# Editing a minibinder against a HicB family antitoxin

The target is a type II toxin-antitoxin system HicB family antitoxin from a Chloroflexota bacterium.

Target sequence: MKRSLDDYLSLRYEFHVIPDPDGLPAYVVLFPDLPGCLTQVERLDEVIPMAEDVRRLWLETAYEQGLEIPLPGSQAAAQLAST

Starting minibinder: MTILETLVREFEDLRREVPDEKSREALQAIIDILKERSAELRAAGREDPTAEELLELHEEALAIYFRRAGRSASPEPQLSMSVFFLKARARARQ

Here is the predicted structure of the unmutated complex.
């Protein structure tokens, strides 16, 4: 039995906010457990709404396409081990 | 249709829908890069990029959009790009 889309939407995925290293007024918002789930924002007050929007859209699209959806924490552990 | 040809069509459709000129210019720059990459793959005897190459293209497209569309950029094209590239990556993993 597989999780529903609503089950995935209820999971708590961490995201990272990374300032542009070259000093441009931009932040990268990315979800380490969801490959390709990222966006850029110019201001910090844009981070939370854009993170929620990109997470929801990524999950909906992956679910619709029948792709495997990683669980929270799966990539964060692998990332720490590889750095 | 190849994966990059599908992406070009999707970005062309998106470009026609956005209301502001800077977003259209940014999307055109992305379309041009996708067409150039498609031609490079064909010259190398390949039809489709790998899933990893598509992730890199997605990151490049986002950077182009943010840099060129600027402060007037709406968030919808960034979200649409995520859909386009996720579907493309799904095809590349088949």
């Amino acid at each position: 039995m597989k999780r529903s889309l609503d089950d995935y939407l209820s999971l708590r995925y961490e995201f990272h906010v990374i300032p542009d290293p070259d000093g441009l007024p931009a932040y990268v918002v990315l979800f380490p457990d969801l490959p390709g789930c990222l966006t850029q924002v110019e201001r910090l007050d844009e981070v939370i709404p854009m993170a929620e929007d990109v997470r929801r859209l990524w999950l909906e699209t992956a679910y619709e396409q029948g792709l495997e959806i990683p669980l929270p924490g799966s990539q964060a552990a692998a990332q720490l081990a590889s750095t | 249709m190849t994966i990059l040809e599908t992406l070009v069509r999707e970005f062309e459709d998106l470009r026609r829908e956005v209301p502001d000129e800077k977003s259209r210019e940014a999307l055109q720059a992305i379309i041009d890069i996708l067409k150039e990459r498609s031609a490079e793959l064909r010259a190398a005897g390949r039809e489709d990029p790998t899933a990893e190459e598509l992730l890199e293209l997605h990151e490049e497209a986002l950077a182009i959009y943010f840099r060129r569309a600027g402060r007037s950029a709406s968030p919808e094209p960034q979200l649409s790009m995520s859909v386009f590239f996720l579907k493309a990556r799904a095809r590349a993993r088949q």

Every structure and binding outcome here is a prediction from computer modelling, not a measurement.

## Trial 1: Gln78Phe

Predicted binding after Gln78Phe is far worse than that of the starting design. In the binder's fourth helix, Gln78 hydrogen-bonds to Thr39 and the backbone of Gln40, both on a target strand. The variant cannot be placed on the target with confidence, so its contacts are unknown. A phenyl ring cannot replace the amide's hydrogen bonds, which suggests that they help anchor the binder. Gln78 stays.

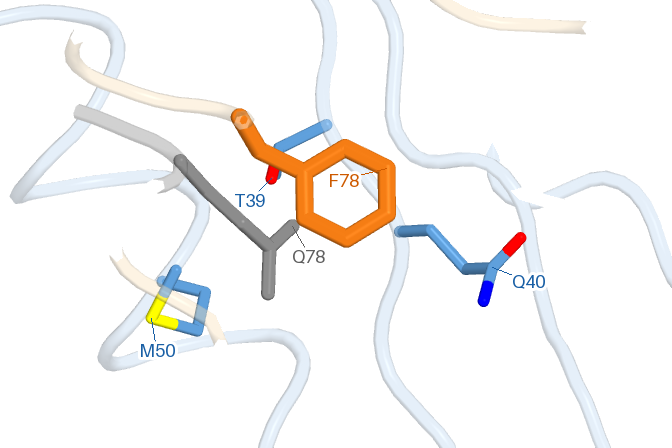
Gln78Phe near target Thr39, Gln40 and Met50, with the old side chain in gray, the new one in orange and target residues in blue. Here and below, any dashes link polar atoms that lie close in one sampled model; the description keeps to bonds found in a majority of the models.

## Trial 2: Glu52Gln

Relative to the best design so far, Glu52Gln gives a predicted binder of equivalent strength. Position 52 lies in the binder's third helix, and neither side chain keeps a steady contact with the target. Removing the charge while preserving the length seems to matter little here. The edit is not kept.

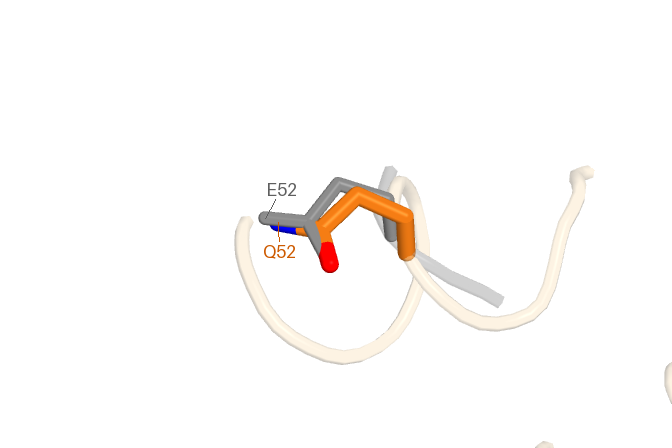
Glu52Gln, with no target residue close enough to be drawn.

## Trial 3: His58Gln

After His58Gln, the binder is expected to hold the target about as tightly as the best design so far does. His58, in the third helix, only grazes target Gly36 and Leu38. Glutamine packs against Gly36 and hydrogen-bonds to its backbone. A new hydrogen bond need not be a net gain, perhaps because both partners give up bonds to water to form it. His58 remains.

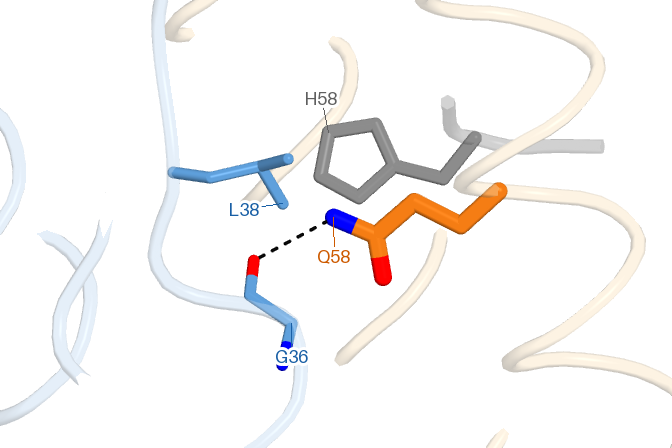
His58Gln beside target Gly36 and Leu38.

## Trial 4: Ala63Gly

In the model, Ala63Gly neither helps nor hurts binding. Alanine and glycine alike just brush target Gln40 from the binder's third helix, so the methyl group apparently contributes little to the interface. The edit is set aside.

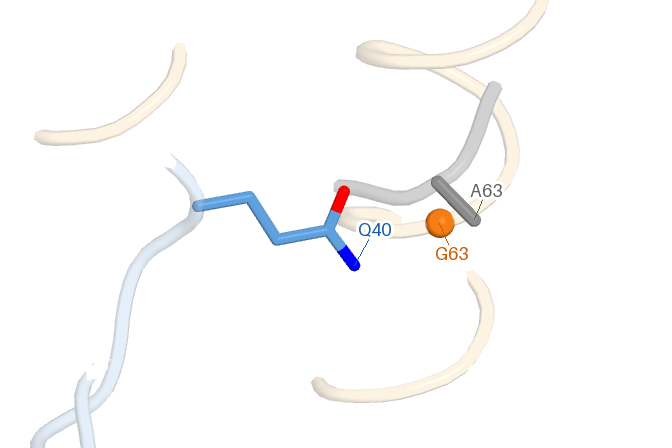
Ala63Gly beside target Gln40.

## Trial 5: Arg71Tyr

The binder with Arg71Tyr is predicted to underperform the best design so far. From the loop between the binder's third and fourth helices, Arg71 packs against target Glu42 and forms a salt bridge with it. With tyrosine, the model finds no reliable binding position. The likely cost is the positive charge, which complements the glutamate in a way a neutral ring cannot. Arg71 is retained.

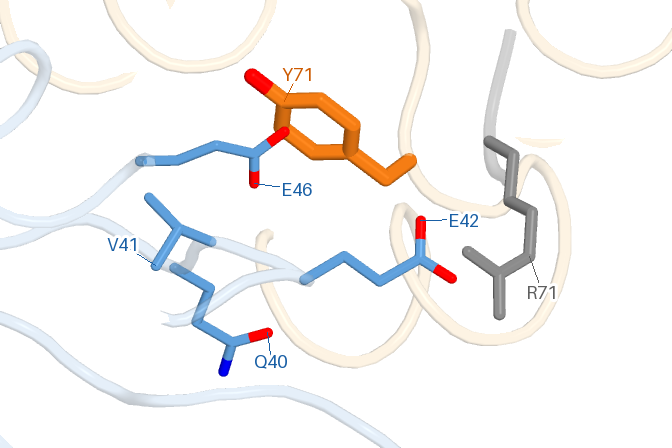
Arg71Tyr with target Gln40, Val41, Glu42 and Glu46.

## Trial 6: Leu62Asp

Computed binding after Leu62Asp is worse than that of the best design so far. Leu62, in the binder's third helix, rests against Leu38 on the target strand. Aspartate still packs there, but it puts a charge against a hydrocarbon side chain, probably a poor exchange. Binder Gln78 also loses its hydrogen bond to the backbone of target Gln40, so the effect reaches beyond the edited residue. Leu62 stays.

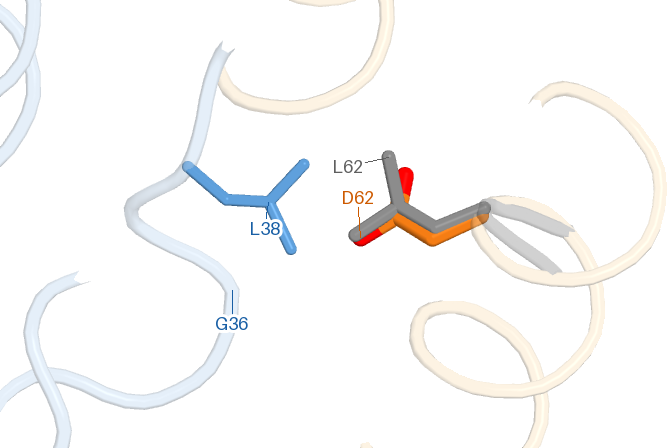
Leu62Asp near target Gly36 and Leu38, with the old binder laid onto the new pose.

## Trial 7: Ala90Ser

Relative to the best design so far, Ala90Ser makes a poorer predicted binder. Ala90, late in the fourth helix, packs against Leu67 in a target loop, whereas serine scarcely reaches it. Binder Val83 gains a contact with target Thr61, but this does not make up the loss. A hydroxyl group is plausibly a worse neighbour for leucine than a plain methyl group. The edit is dropped.

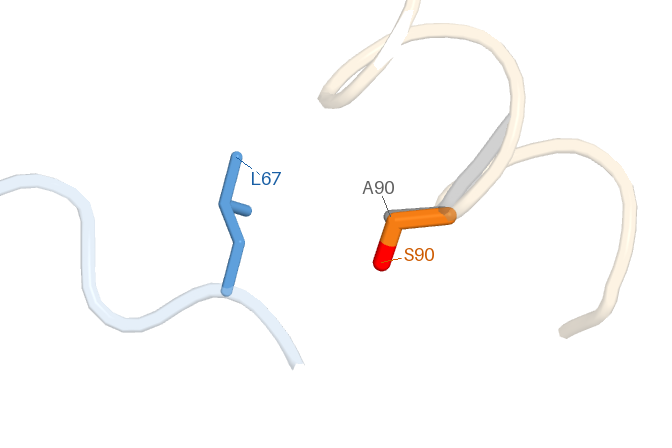
Ala90Ser beside target Leu67, with the old binder laid onto the new pose.

## Trial 8: Ser72Pro

After Ser72Pro, the binder is expected to hold the target more tightly than the best design so far does. Ser72, next to Arg71 in the binder's loop, has no lasting target contact, while proline packs against target Glu42. Proline also restricts the backbone, so it may steady the loop in a shape that suits the neighbouring salt bridge. The edit is carried forward.

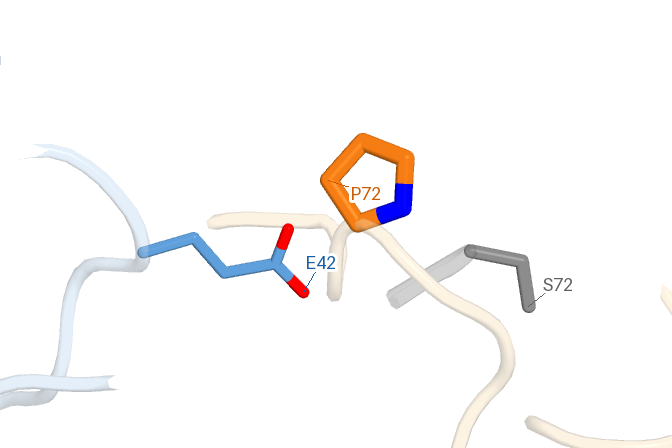
Ser72Pro beside target Glu42, with the old binder laid onto the new pose.

## Trial 9: Arg93Gln

Arg93Gln helps predicted binding. At the end of the binder's fourth helix, both side chains make only glancing contact with target Leu67, so the local contacts do not explain the gain. Farther away, binder Glu52 now packs against target Thr83, and binder Leu55 against target Leu80. These contacts with the target's C-terminal end may contribute, though how the edit brings them about is unclear. Gln93 joins Pro72 in the best design so far.

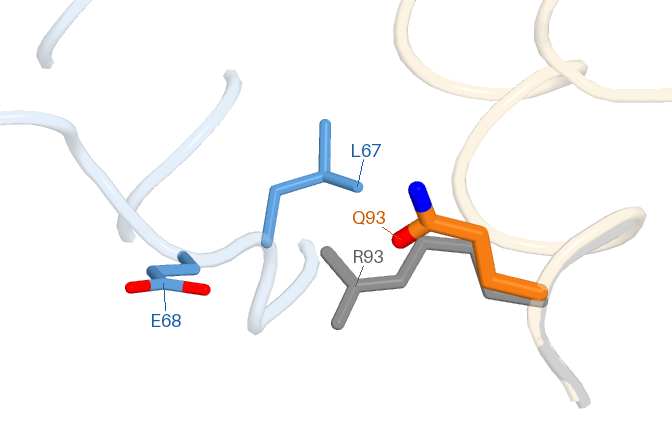
Arg93Gln near target Leu67 and Glu68.

## Trial 10: Leu86Phe

In the prediction, the binder with Leu86Phe falls far short of the best design so far. Leu86, in the fourth helix, nestles against target Trp58, Thr61 and Leu67. Phenylalanine keeps Trp58 and Thr61 and reaches Cys37 and Leu57, but leaves Leu67. Binder Gln78 gains packing on target Met50, while binder Glu52, Leu55 and His58 lose theirs on target Thr83, Leu80 and Gly36, respectively. The site seems to require leucine's shape as well as its hydrophobicity, and the larger ring may shift the third helix away from the target. Leu86 stays.

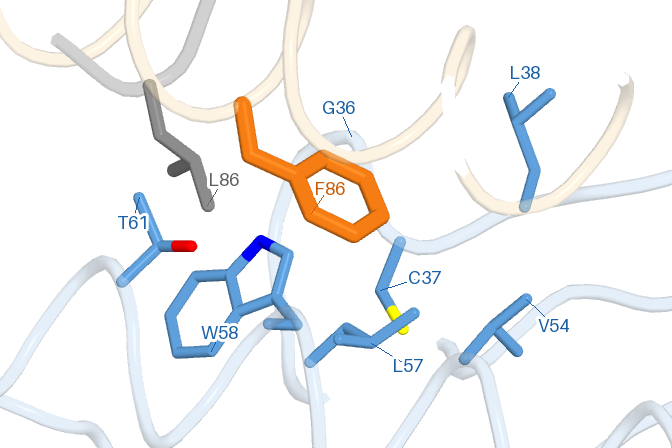
Leu86Phe among target residues including Cys37, Leu57, Trp58 and Thr61.

## Trial 11: Glu52Asp

Modelled binding after Glu52Asp is worse than that of the best design so far. Since Arg93Gln, binder Glu52 has packed against target Thr83. Aspartate has the same charge but is one carbon shorter, and it makes no steady contact. Reach may therefore matter, which fits the neutral result for the equally long glutamine, although that was tried before this contact appeared. Glu52 is retained.

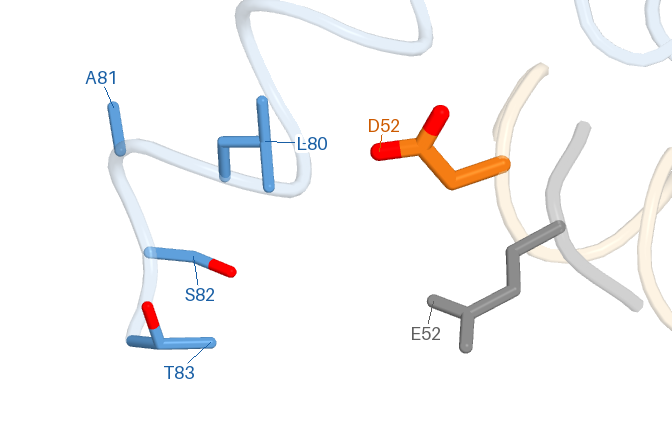
Glu52Asp near target Leu80, Ala81, Ser82 and Thr83.

## Trial 12: Ser82Met

Relative to the best design so far, Ser82Met makes a better predicted binder. Ser82, in the binder's fourth helix, only skims target Gly36, Leu38 and Val54. Methionine packs against Cys37 in a target loop and against Val54, Leu57 and Trp58 on a target helix. Its long, flexible, nonpolar side chain appears to fill a hydrophobic space that serine leaves open. Met82 is carried forward with Pro72 and Gln93.

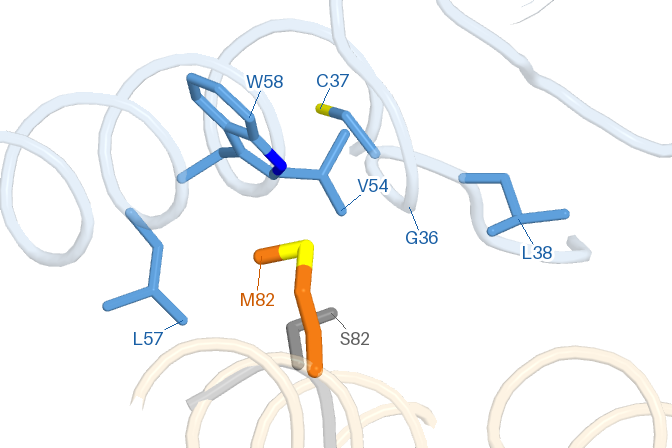
Ser82Met among target residues including Cys37, Val54, Leu57 and Trp58.

## Trial 13: His58Gln

After His58Gln in this newer background, the predicted hold on the target is about as tight as that of the best design so far. Binder His58 by now packs against target Gly36. Glutamine keeps that packing and again adds a hydrogen bond to the Gly36 backbone. The same result in two backgrounds suggests that this bond offers no net advantage over histidine. His58 stays.

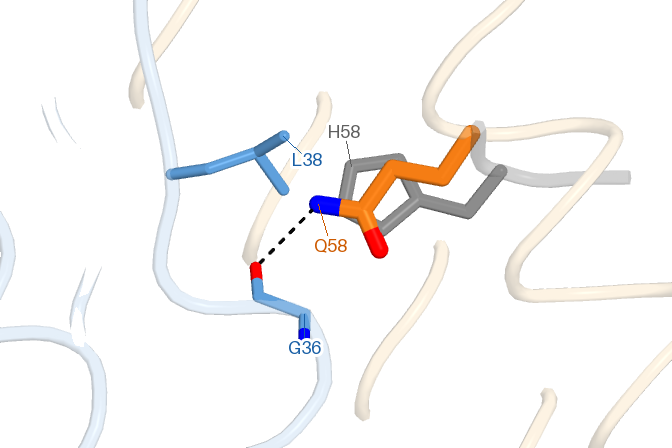
His58Gln next to target Gly36 and Leu38.

## Trial 14: Leu86Lys

Leu86Lys hurts predicted binding badly. It removes the binder leucine that packs against target Trp58, Thr61 and Leu67, and the model can no longer settle on a trustworthy complex. Lysine would presumably bring a charge into largely nonpolar surroundings. Together with Leu86Phe, this suggests that the site is selective for both shape and hydrophobicity. The edit is discarded.

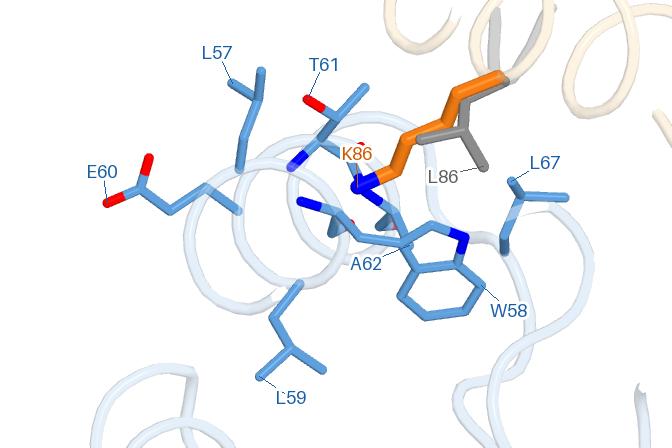
Leu86Lys near target Trp58, Thr61 and Leu67, with the variant laid onto the earlier design's pose.

## Trial 15: Ala90Val

The binder with Ala90Val is predicted to match the best design so far. Binder Ala90 now packs against target Gln65 and Leu67, and valine keeps only Leu67. Elsewhere, binder Leu62 gains contacts with target Thr39 and Gln40, and binder Leu86 with target Ala62, without a net benefit. Since serine fared worse, position 90 seems to prefer a small nonpolar residue, with some latitude in size. Ala90 remains.

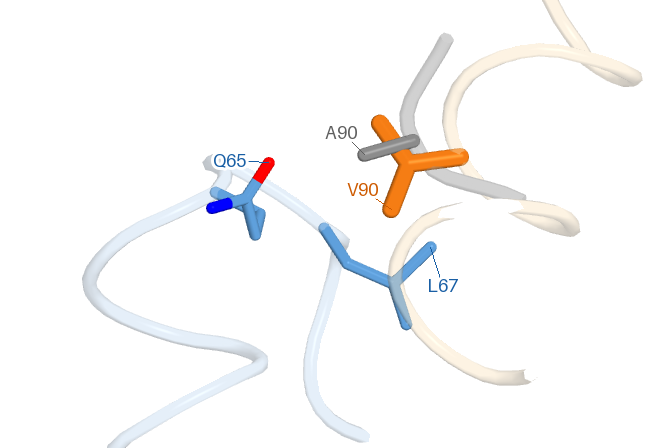
Ala90Val beside target Gln65 and Leu67.

## Trial 16: Arg89Tyr

Predicted binding after Arg89Tyr is worse than that of the best design so far. Arg89, in the binder's fourth helix, packs against Pro35 in a target loop and hydrogen-bonds to its backbone. Tyrosine gives up both interactions and lies against target Leu67 instead, while binder Leu86 picks up target Ala62. The added packing apparently cannot replace arginine's long reach to a backbone carbonyl. Arg89 is kept.

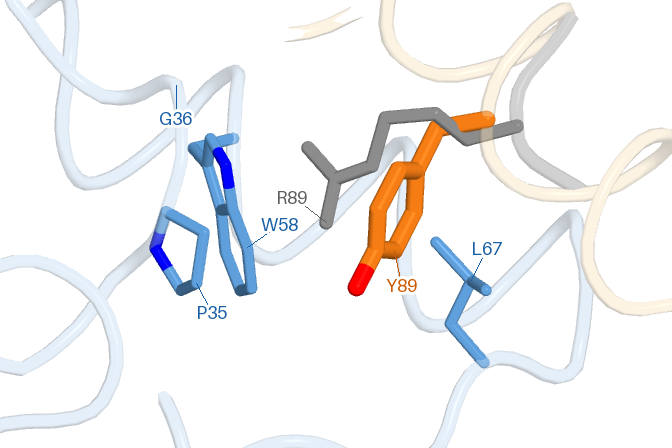
Arg89Tyr with target Pro35, Gly36, Trp58 and Leu67.

## The best design

The best design overall carries Ser72Pro/Ser82Met/Arg93Gln. It is predicted to bind far better than the starting design, and its interface is modelled with confidence.

Final sequence: MTILETLVREFEDLRREVPDEKSREALQAIIDILKERSAELRAAGREDPTAEELLELHEEALAIYFRRAGRPASPEPQLSMMVFFLKARARAQQ

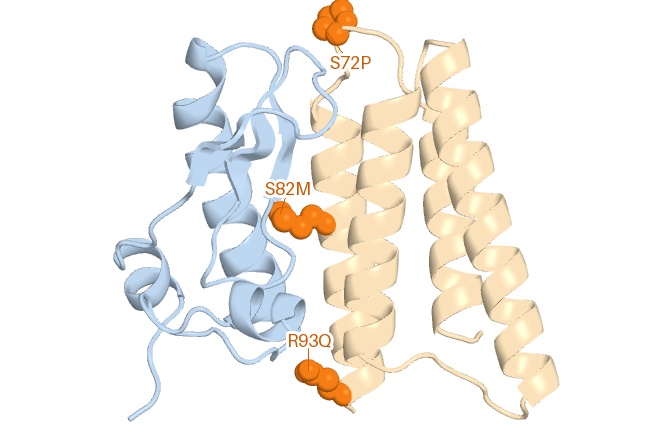
The final complex, with the target in pale blue, the binder in pale orange and the side chains changed by Ser72Pro/Ser82Met/Arg93Gln as orange spheres.

## What this target wants from a binder

The predictions favor a well-fitted hydrophobic face on the binder's fourth helix. Binder Pro75, Leu79, Met82, Val83 and Leu86 cover the target helix bearing Met50, Val54, Leu57, Trp58 and Thr61, although only positions 82 and 86 were tested. They call for a long, flexible nonpolar side chain at 82 and leucine at 86. Alanine or valine at binder position 90 suits target Leu67, and leucine at 62 suits target Leu38.

Specific polar contacts are favored around this core: binder Gln78 with target Thr39 and the Gln40 backbone, binder Arg71 with target Glu42, and binder Arg89 with the backbone of target Pro35. Proline is preferred at binder position 72, though in the final model it is the neighbouring Ala73 backbone that hydrogen-bonds to target Glu42. Glutamine is preferred at 93, for reasons that remain uncertain.

The predictions argue against aromatic replacements at binder positions 71, 78, 86 and 89, aspartate at 52 or 62, lysine at 86 and serine at 90. They favor filling an open hydrophobic space while preserving the existing polar anchors, since extra contacts alone often bring no gain.